The target is a phosphoribosyltransferase domain-containing protein from Betaproteobacteria, and the sequence used here may be just one domain of it.

Target sequence: MLSTWRTLLQPLPGICQVCGGWPTRPVCENCARRFAGPAARCRGCAAPVPEGLSRCGACLTRIEPQPLQACAAAVDYTYPWDRLIARFKFRGEPGWATPFAQRMLQSAHARDLLTQCGLVVPVPLTSTRLAERGYNQAWELVKAVQQQARLQGMALPALASPDALVRLVEAPDQHSLSREQRLQNLRGVFAAHPDRVAHIRAAHVLLVDDVTTTGATLHAGAQALLQAGAARVSALVFARTPPPD

Starting minibinder, 92 residues: SDRTNLLARFITVVAQVDAALGSDFSDDAVALENAILDAAMRELEAELEEIKRDGDGDEVEDAEFQFEAAKQYAKLYRGSRRRRKRAAEAAQ

A model of the two together, with the target as the first chain:
């Protein structure tokens, strides 16, 4: 009964949650432009780059094999996006997935990844965290991105899997650790679900999350998918913490 | 490649067992699979105990974390096998 009514009750025009303007979208066009952030991002790590460049210096000079083929992000993890993400992530407002997905799809790189990847998976929560929160915000983003992409007429891979990647254990405290220490400590946190290995094998997998900071979580998830036989793993996030100056 | 990477070693064993036995739901195949996985888990536990005796604090902590992850993966895989068996029986 209640789910039937949700389809009939489309969101009405409301108040911009940044500036208070009315009537408009949850983030009005003026605020979206004002807080757009960098025009260009590294295709490897989504760090800001000057217009005309496709990769940052760190990605161009790195010689070690990287588990992530590519990463796309829509915004920096700064005002106002950090506060809206907190509502999405911690305050029971999963409806933010739609306006976030609309913004993610403004990126040509994000659209390319969505058409290239054969499997789309969220970064998982533990069962405990999922029970506490009531939803996985990364899975809400996957659903919203695919829905919004289809409304734009994009031909997408048919398969999205909420459980292809699982979190086996809670990670140790990462607060004061370097990037290399964080990568080491996330070893063993994720694994591919045995029921989904056939979908992972030989696939270009798109790993989705709401926020990335150092990239350590995405790299750990990508390593687990590669161990299960993925051909490539790329990432799509809403927000990236800007690198320190 | 290091001795604390217990989960990756266990996943490798599980992948080999699944390739060999994963579609065989006979009692003999299930018993063999369980025996191999139990033996692999005992081997990991023995390695963990060795690391506890001669490893530094970081090595011990990492190995304990990896072993706990391997136990969780074993539970996940056994659940997967049970679901596959039920599906195969329902298709008869």
């Amino acid at each position: 009964m209640l789910s039937t009514w949700r389809t009939l009750l489309q969101p009405l025009p409301g108040i911009c949650q940044v500036c208070g303007g009315w009537p408009t979208r949850p983030v009005c066009e003026n605020c979206a432009r004002r807080f757009a952030g960098p025009a260009a991002r590294c295709r490897g790590c989504a760090a800001p780059v000057p217009e005309g460049l496709s990769r940052c210096g760190a990605c161009l000079t790195r010689i070690e094999p990287q588990p992530l083929q590519a990463c796309a992000a829509a915004v920096d993890y700064t005002y106002p996006w950090d506060r809206l993400i907190a509502r999405f992530k911690f305050r029971g407002e999963p409806g933010w997935a739609t306006p976030f997905a609309q913004r993610m799809l403004q990126s040509a790189h994000a659209r390319d990844l969505l058409t290239q990847c054969g499997l789309v998976v969220p970064v998982p929560l533990t069962s405990t965290r999922l029970a506490e929160r009531g939803y996985n915000q990364a899975w809400e983003l996957v659903k919203a991105v695919q829905q919004q992409a289809r409304l734009q007429g994009m031909a997408l891979p048919a398969l999205a899997s909420p459980d292809a990647l699982v979190r086996l254990v809670e990670a140790p405290d990462q607060h004061s650790l370097s990037r290399e220490q964080r990568l080491q400590n996330l070893r063993g946190v994720f694994a591919a679900h045995p029921d989904r290995v056939a979908h992972i094998r030989a696939a270009h997998v798109l790993l989705v999350d709401d926020v990335t900071t150092t990239g350590a979580t995405l790299h750990a998830g990508a390593q687990a998918l590669l161990q299960a036989g993925a051909a490539r793993v790329s990432a799509l996030v809403f927000a990236r913490t800007p690198p320190p100056d | 490649s290091d001795r604390t990477n217990l989960l990756a070693r266990f996943i490798t064993v599980v992948a080999q067992v699944d390739a060999a036995l994963g579609s065989d739901f006979s009692d003999d195949a299930v018993a063999l699979e369980n025996a191999i996985l139990d033996a692999a888990m005992r081997e990991l536990e023995a390695e963990l105990e060795e690391i506890k005796r001669d490893g530094d604090g970081d090595e011990v902590e990492d190995a304990e974390f990896q072993f706990e992850a391997a136990k969780q993966y074993a539970k996940l895989y056994r659940g997967s096998r049970r679901r596959r068996k039920r599906a195969a029986e329902a298709a008869q």

The site lies mainly between target Val166 and Asp195, a stretch mixing nonpolar and polar side chains, and includes Gln227 on a separate helix. The binder meets it with its N-terminal loop, helix 1 and helix 3. All structures and effects on binding here are computed predictions, with nothing measured. Each step ranks a variant carrying two binder substitutions against the running best, initially the starting design.

Step 1 pairs L76W with R83Y, and the verdict is a binder predicted to be greatly impaired. Binder Leu76 normally rests against target His193 and Pro194, while binder Arg83 forms a salt bridge with target Asp195. The variant cannot be placed reliably on the target. Crowding by tryptophan and loss of the charge pair are both plausible causes.

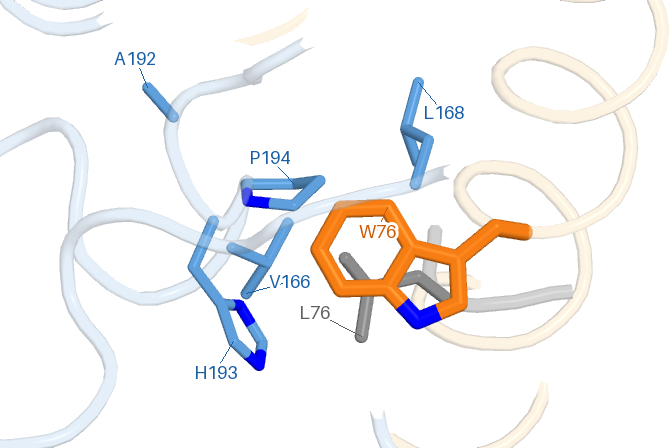
L76W beside target Val166, Leu168, Ala192, His193 and Pro194, with the old side chain gray, the new one orange and target residues blue. Dashes in these pictures mark polar contacts in a single prediction; the discussion ignores those that don't recur across predictions.

In step 2, the variant with D2E and D62I is predicted to associate more readily than the running best, and replaces it. Binder Asp62 had a hydrogen bond to target Gln184 and a salt bridge to target Arg187; isoleucine instead lies against target Gln181 and Gln184. Binder Thr4, Asn5 and Gln66 also release Arg187, while binder Thr12 gains a hydrogen bond to target Gln227. Position 2 makes no lasting contact either way, so the new packing is the likelier cause.

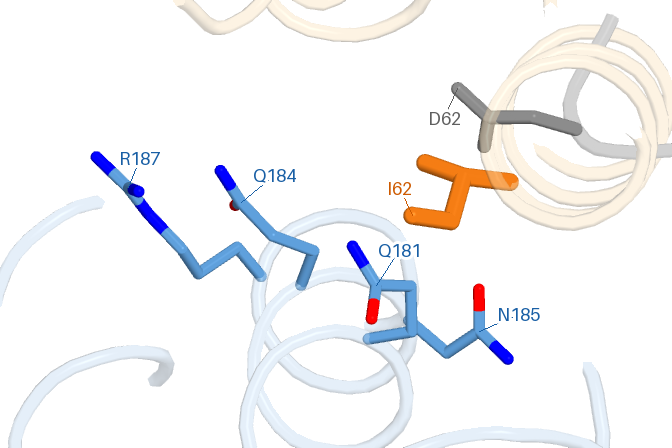
D62I with target Gln181, Gln184, Asn185 and Arg187.

With E2H and I11L in step 3, affinity is expected to stay about level, and neither is kept. Binder position 2 remains free of the target. Leu11 touches target Gln227 as isoleucine did and also reaches target Ala191, while binder Asp58 meets target Arg182. Extra contacts do not necessarily make a better design.

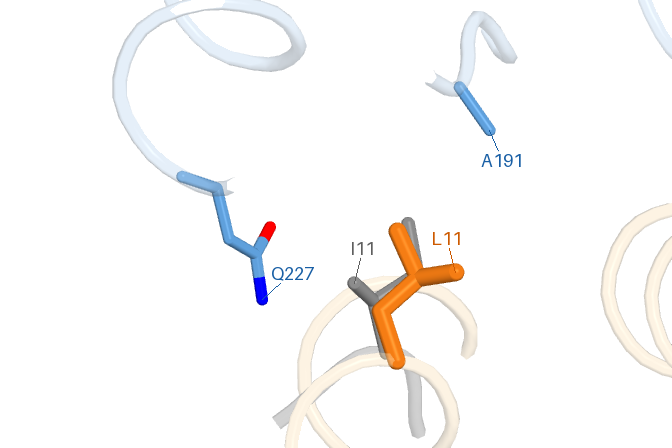
I11L with target Ala191 and Gln227.

In step 4, E2Y and I11T leave the modelled association essentially unaltered, so the running best stands. Binder Tyr2 grazes target Gln184, and Thr11 trades packing against target Gln227 for a hydrogen bond to it. Glutamine offers both a hydrocarbon stem and a polar amide, which may explain why either kind of partner serves.

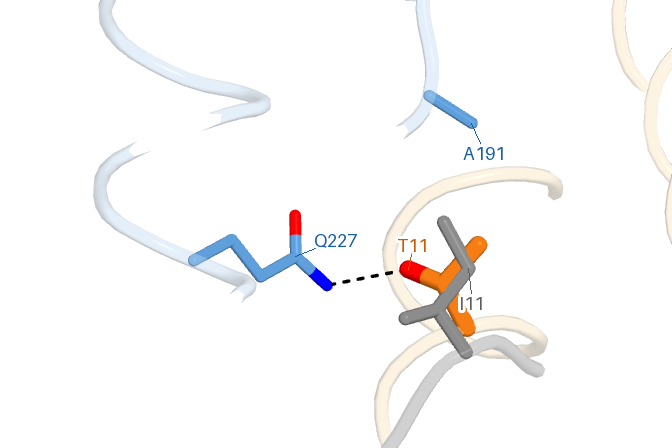
I11T with target Ala191 and Gln227.

Step 5 combines E2R and R83P, giving a much poorer predicted binder. Proline removes the salt bridge from binder position 83 to target Asp195 and may also distort helix 3. Binder Arg84 takes up the bridge, apparently without compensating, and binder Thr12 loses its bond to target Gln227. Since binder Arg2 makes no stable contact, suspicion falls mainly on proline.

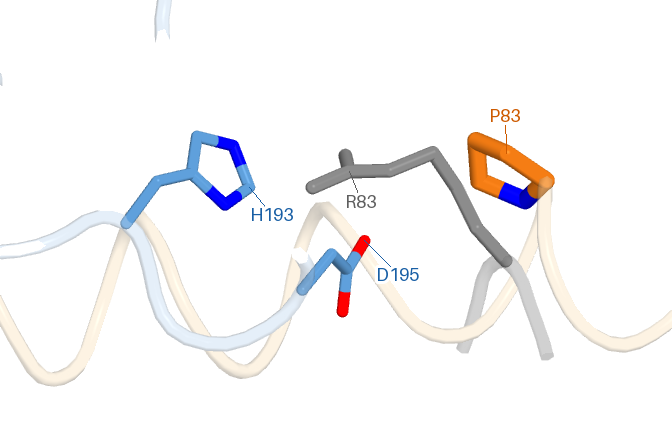
R83P with target His193 and Asp195.

The F65E and L76Y variant of step 6 is predicted to associate far less readily than the running best. Binder Phe65 had covered target Val169 and Pro172, and binder Leu76 had met target His193 and Pro194. No trustworthy arrangement emerges for the variant. Glutamate may be unwelcome on a nonpolar patch, and tyrosine may be too bulky at 76, but the effects cannot be separated.

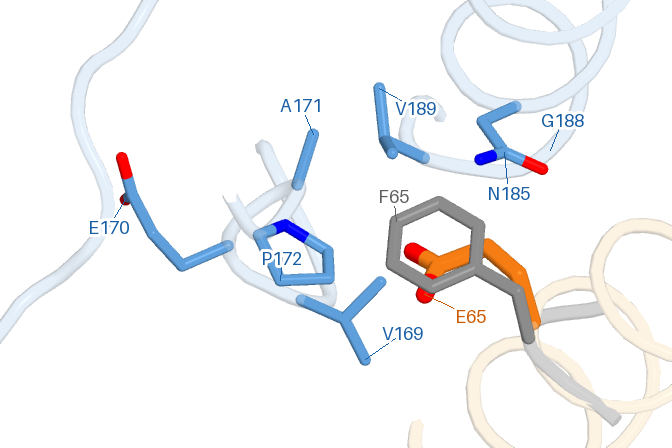
F65E, overlaid on the earlier design's pose, with target Val169, Glu170, Pro172 and Val189.

Given I62T and E68Q in step 7, predicted affinity stays roughly put, as does the running best. Binder Thr62 exchanges packing against target Gln181 and Gln184 for a hydrogen bond to target Asn185. Binder Gln68 only brushes target Val169, where glutamate sat more closely. The amide-rich surface facing position 62 seems to accept a neutral polar residue as well as a nonpolar one.

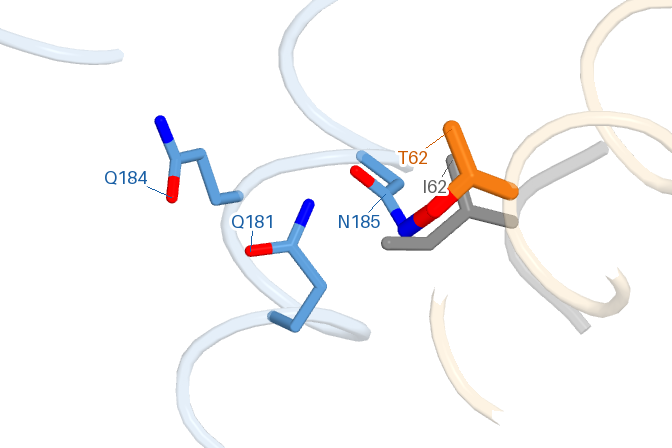
I62T with target Gln181, Gln184 and Asn185.

In step 8, E61N and Q72I sharply weaken the computed association. Binder Glu61 had only skimmed target Gln174, whereas binder Gln72 lay against target Leu168. Isoleucine branches close to the backbone and may fit poorly where flexible glutamine did. The variant's placement is too uncertain to test that idea, and E61N may contribute.

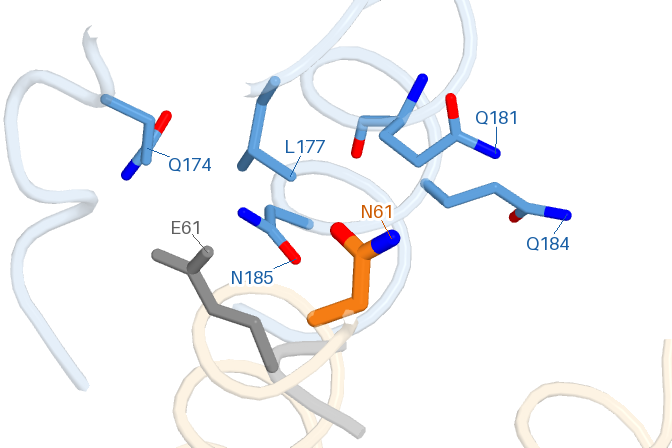
E61N, overlaid on the earlier design's pose, with target Gln174, Leu177, Gln181, Gln184 and Asn185.

Step 9 brings E2Q and A69I, and the predicted verdict is a severely impaired binder. Binder Ala69 had tucked its methyl group against target Leu168 and Val169, and the variant finds no dependable binding position. Because binder position 2 has tolerated several replacements, the simplest inference is that position 69 lacks room for isoleucine.

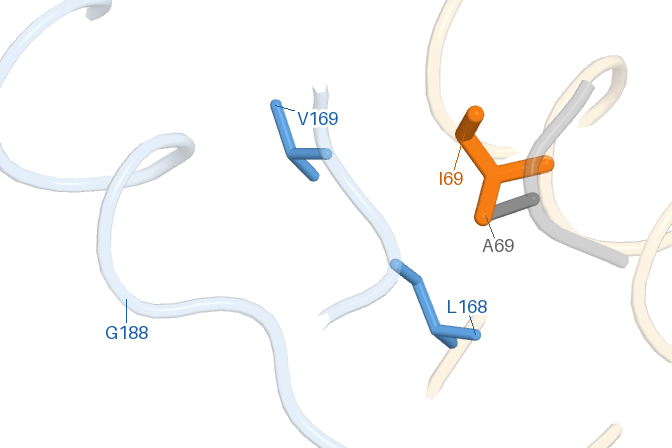
A69I with target Leu168, Val169 and Gly188.

Carrying I11V and F65I, the step 10 variant is predicted to associate more readily, and becomes the running best. Binder Val11 keeps the contact with target Gln227. Binder Ile65 touches target Val169 and Val189 lightly, where phenylalanine pressed on Val169 and Pro172, and binder Leu76 now reaches target Val166. Smaller side chains may let the helices settle better, but the contacts do not really explain the gain: the Val166 contact also appears in steps 4 and 5.

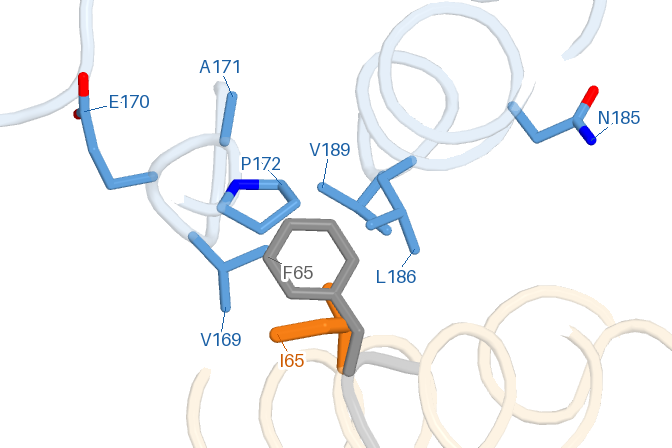
F65I with target Val169, Pro172, Asn185 and Val189.

With E61D and S80Q in step 11, affinity is expected to fall steeply. Shortening binder Glu61 removes the contact it now has with target Pro172. Binder Gln80 lies against target Pro194 and Asp195 but lacks serine's hydrogen bond to Asp195. Binder Ile62 also shifts from target Asn185 to Gln184. A short hydroxyl may be what position 80 needs, although either substitution could be responsible.

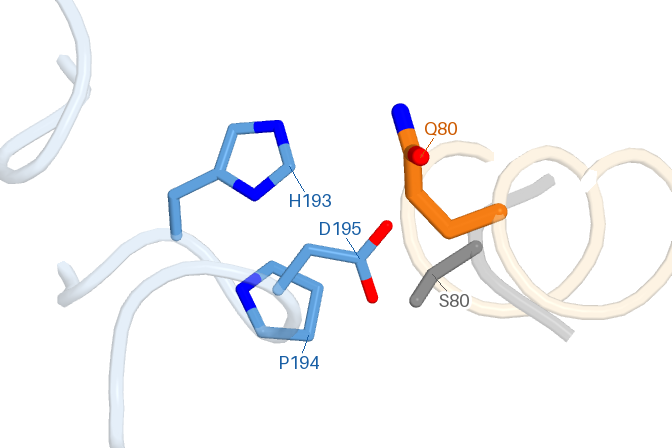
S80Q with target His193, Pro194 and Asp195.

In step 12, L7H and R82E greatly weaken the modelled association. Binder Leu7 had nestled against target Leu168 and Val189; the more polar histidine meets target Gly188 instead, and binder Thr12 loses its bond to target Gln227. Binder position 82 has no steady partner before or after. Lost hydrophobic packing is the likelier explanation, though the charge reversal could act indirectly.

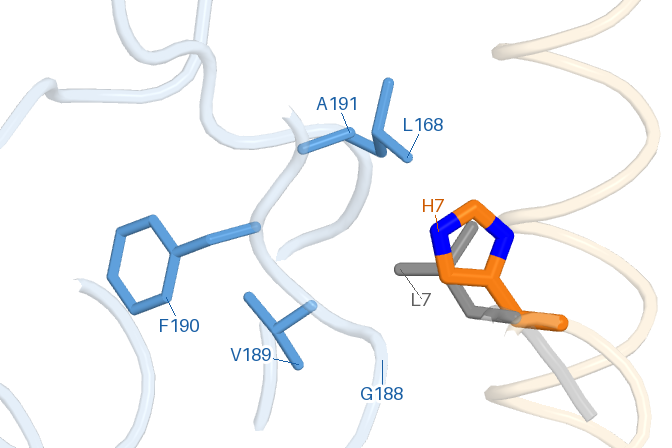
L7H with target Leu168, Gly188, Val189, Phe190 and Ala191.

Step 13 joins Y77W and S80R, yielding a far worse predicted binder. Both new side chains still touch target Pro194, but binder Arg80 hydrogen-bonds to that proline's backbone, whereas serine bonded to target Asp195. Binder Leu76 loses target Val166 and His193. The added bulk may lift this part of helix 3, and, as in step 11, the serine's bond is gone.

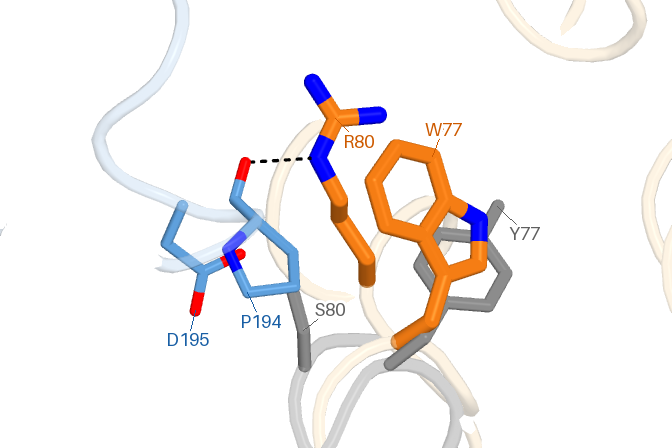
S80R and Y77W with target Pro194 and Asp195.

In step 14, the A8P and A15Q variant is predicted to associate more readily than the running best, and both substitutions carry forward. Binder Pro8 preserves alanine's backbone hydrogen bond to target Gln227, and binder Gln15 bonds to Gln227's backbone, where Ala15 had no lasting contact. Binder Thr4, Ile62 and Gln66 also engage target Gln184. Glutamine's reach may help, as may proline's rigidity near the start of a helix; neither is tested alone.

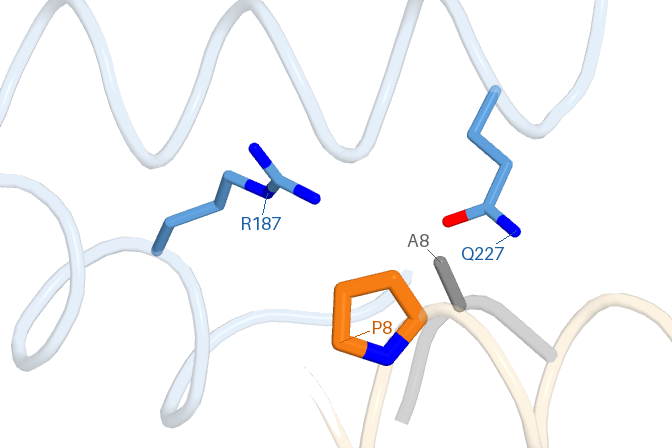
A8P with target Arg187 and Gln227.

With N5W and P8L in step 15, predicted affinity decreases. Binder Asn5 gives up a hydrogen bond to target Gln184, and tryptophan leans on target Arg187 instead. Binder Leu8 touches target Gln227 without the backbone bond, and binder Leu7 loses target Val189. The new packing apparently fails to repay these losses.

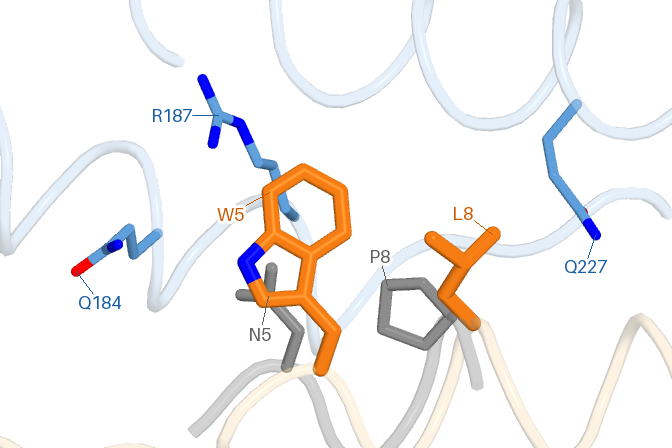
N5W and P8L with target Gln184, Arg187 and Gln227.

In step 16, T4L and Y73L scarcely alter the computed association and are not kept. Binder Leu4 replaces a hydrogen bond to target Gln184 with packing. Binder Leu73 retains tyrosine's contacts with target Leu168 and Ala191 but misses Pro194, suggesting that a nonpolar side chain can serve here without a ring.

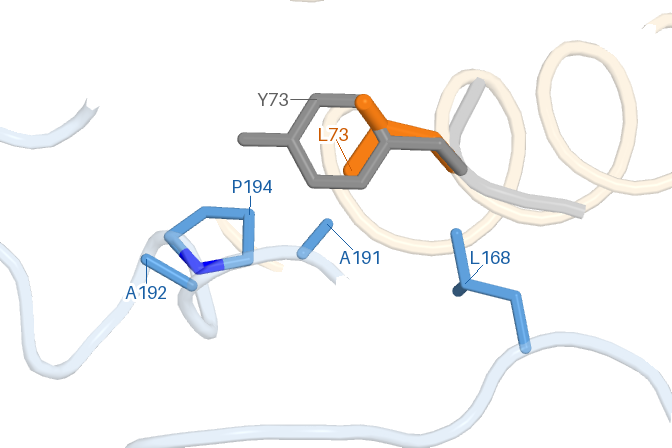
Y73L with target Leu168, Ala191, Ala192 and Pro194.

Step 17 pairs E68R with L76G, and the verdict is much weaker predicted binding. Binder Arg68 merely grazes target Val169 and Glu170, where glutamate rested on Val169. Glycine gives up binder Leu76's contacts with target Val166, His193 and Pro194, and binder Ser80 slips off Pro194 too. Lost packing and a more flexible helix are likely causes, though arginine may share the blame.

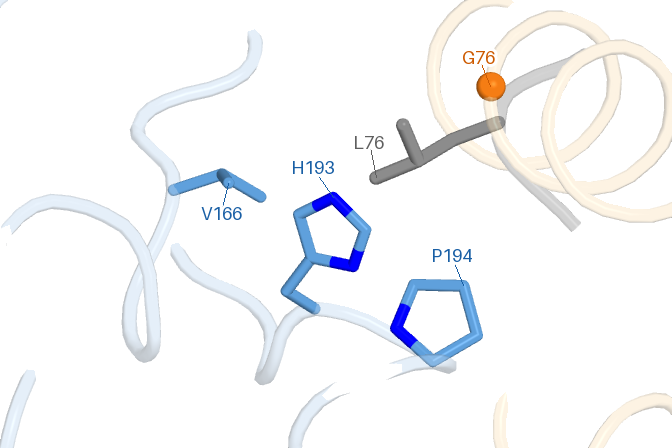
L76G with target Val166, His193 and Pro194.

The overall best is the step 14 design, carrying D2E, A8P, I11V, A15Q, D62I and F65I. It ranks far above the start, and its interface is predicted with confidence.

Final sequence: SERTNLLPRFVTVVQQVDAALGSDFSDDAVALENAILDAAMRELEAELEEIKRDGDGDEVEIAEIQFEAAKQYAKLYRGSRRRRKRAAEAAQ

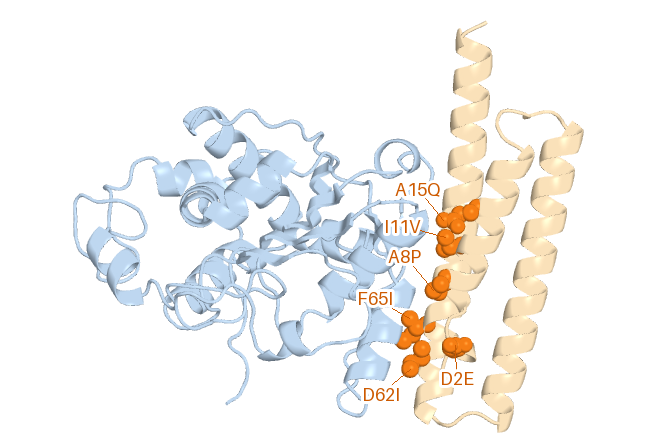
The whole final complex, with the target pale blue, the binder pale orange and side chains that differ from the start as orange spheres.

The predictions favor a binder whose helix 3 lays closely fitted side chains along the target's loops: nonpolar Ile65 at target Pro172, small Ala69 and flexible Gln72 at target Leu168, and Leu76 against target Val166, His193 and Pro194. Beyond these, they favor short Ser80 and positive Arg83 as partners for target Asp195. On helix 1, they favor hydrophobic Leu7 against target Leu168 and Val189, with Pro8, Thr12 and Gln15 hydrogen-bonding to target Gln227. Binder Asn5 and Gln66 supply polar partners for target Gln184, beside an uncharged isoleucine or threonine at binder position 62. Binder positions 2, 4, 11 and 73 appear more forgiving.

Because substitutions come in pairs, the warnings are inferences. The predictions disfavor variants with aromatics or glycine at binder position 76, isoleucine at 69 or 72, glutamate at 65, histidine at 7, a shorter side chain at 61, a longer one at 80, or no arginine at 83. They also disfavor trading the hydrogen bonds at 5 and 8 for hydrophobic bulk.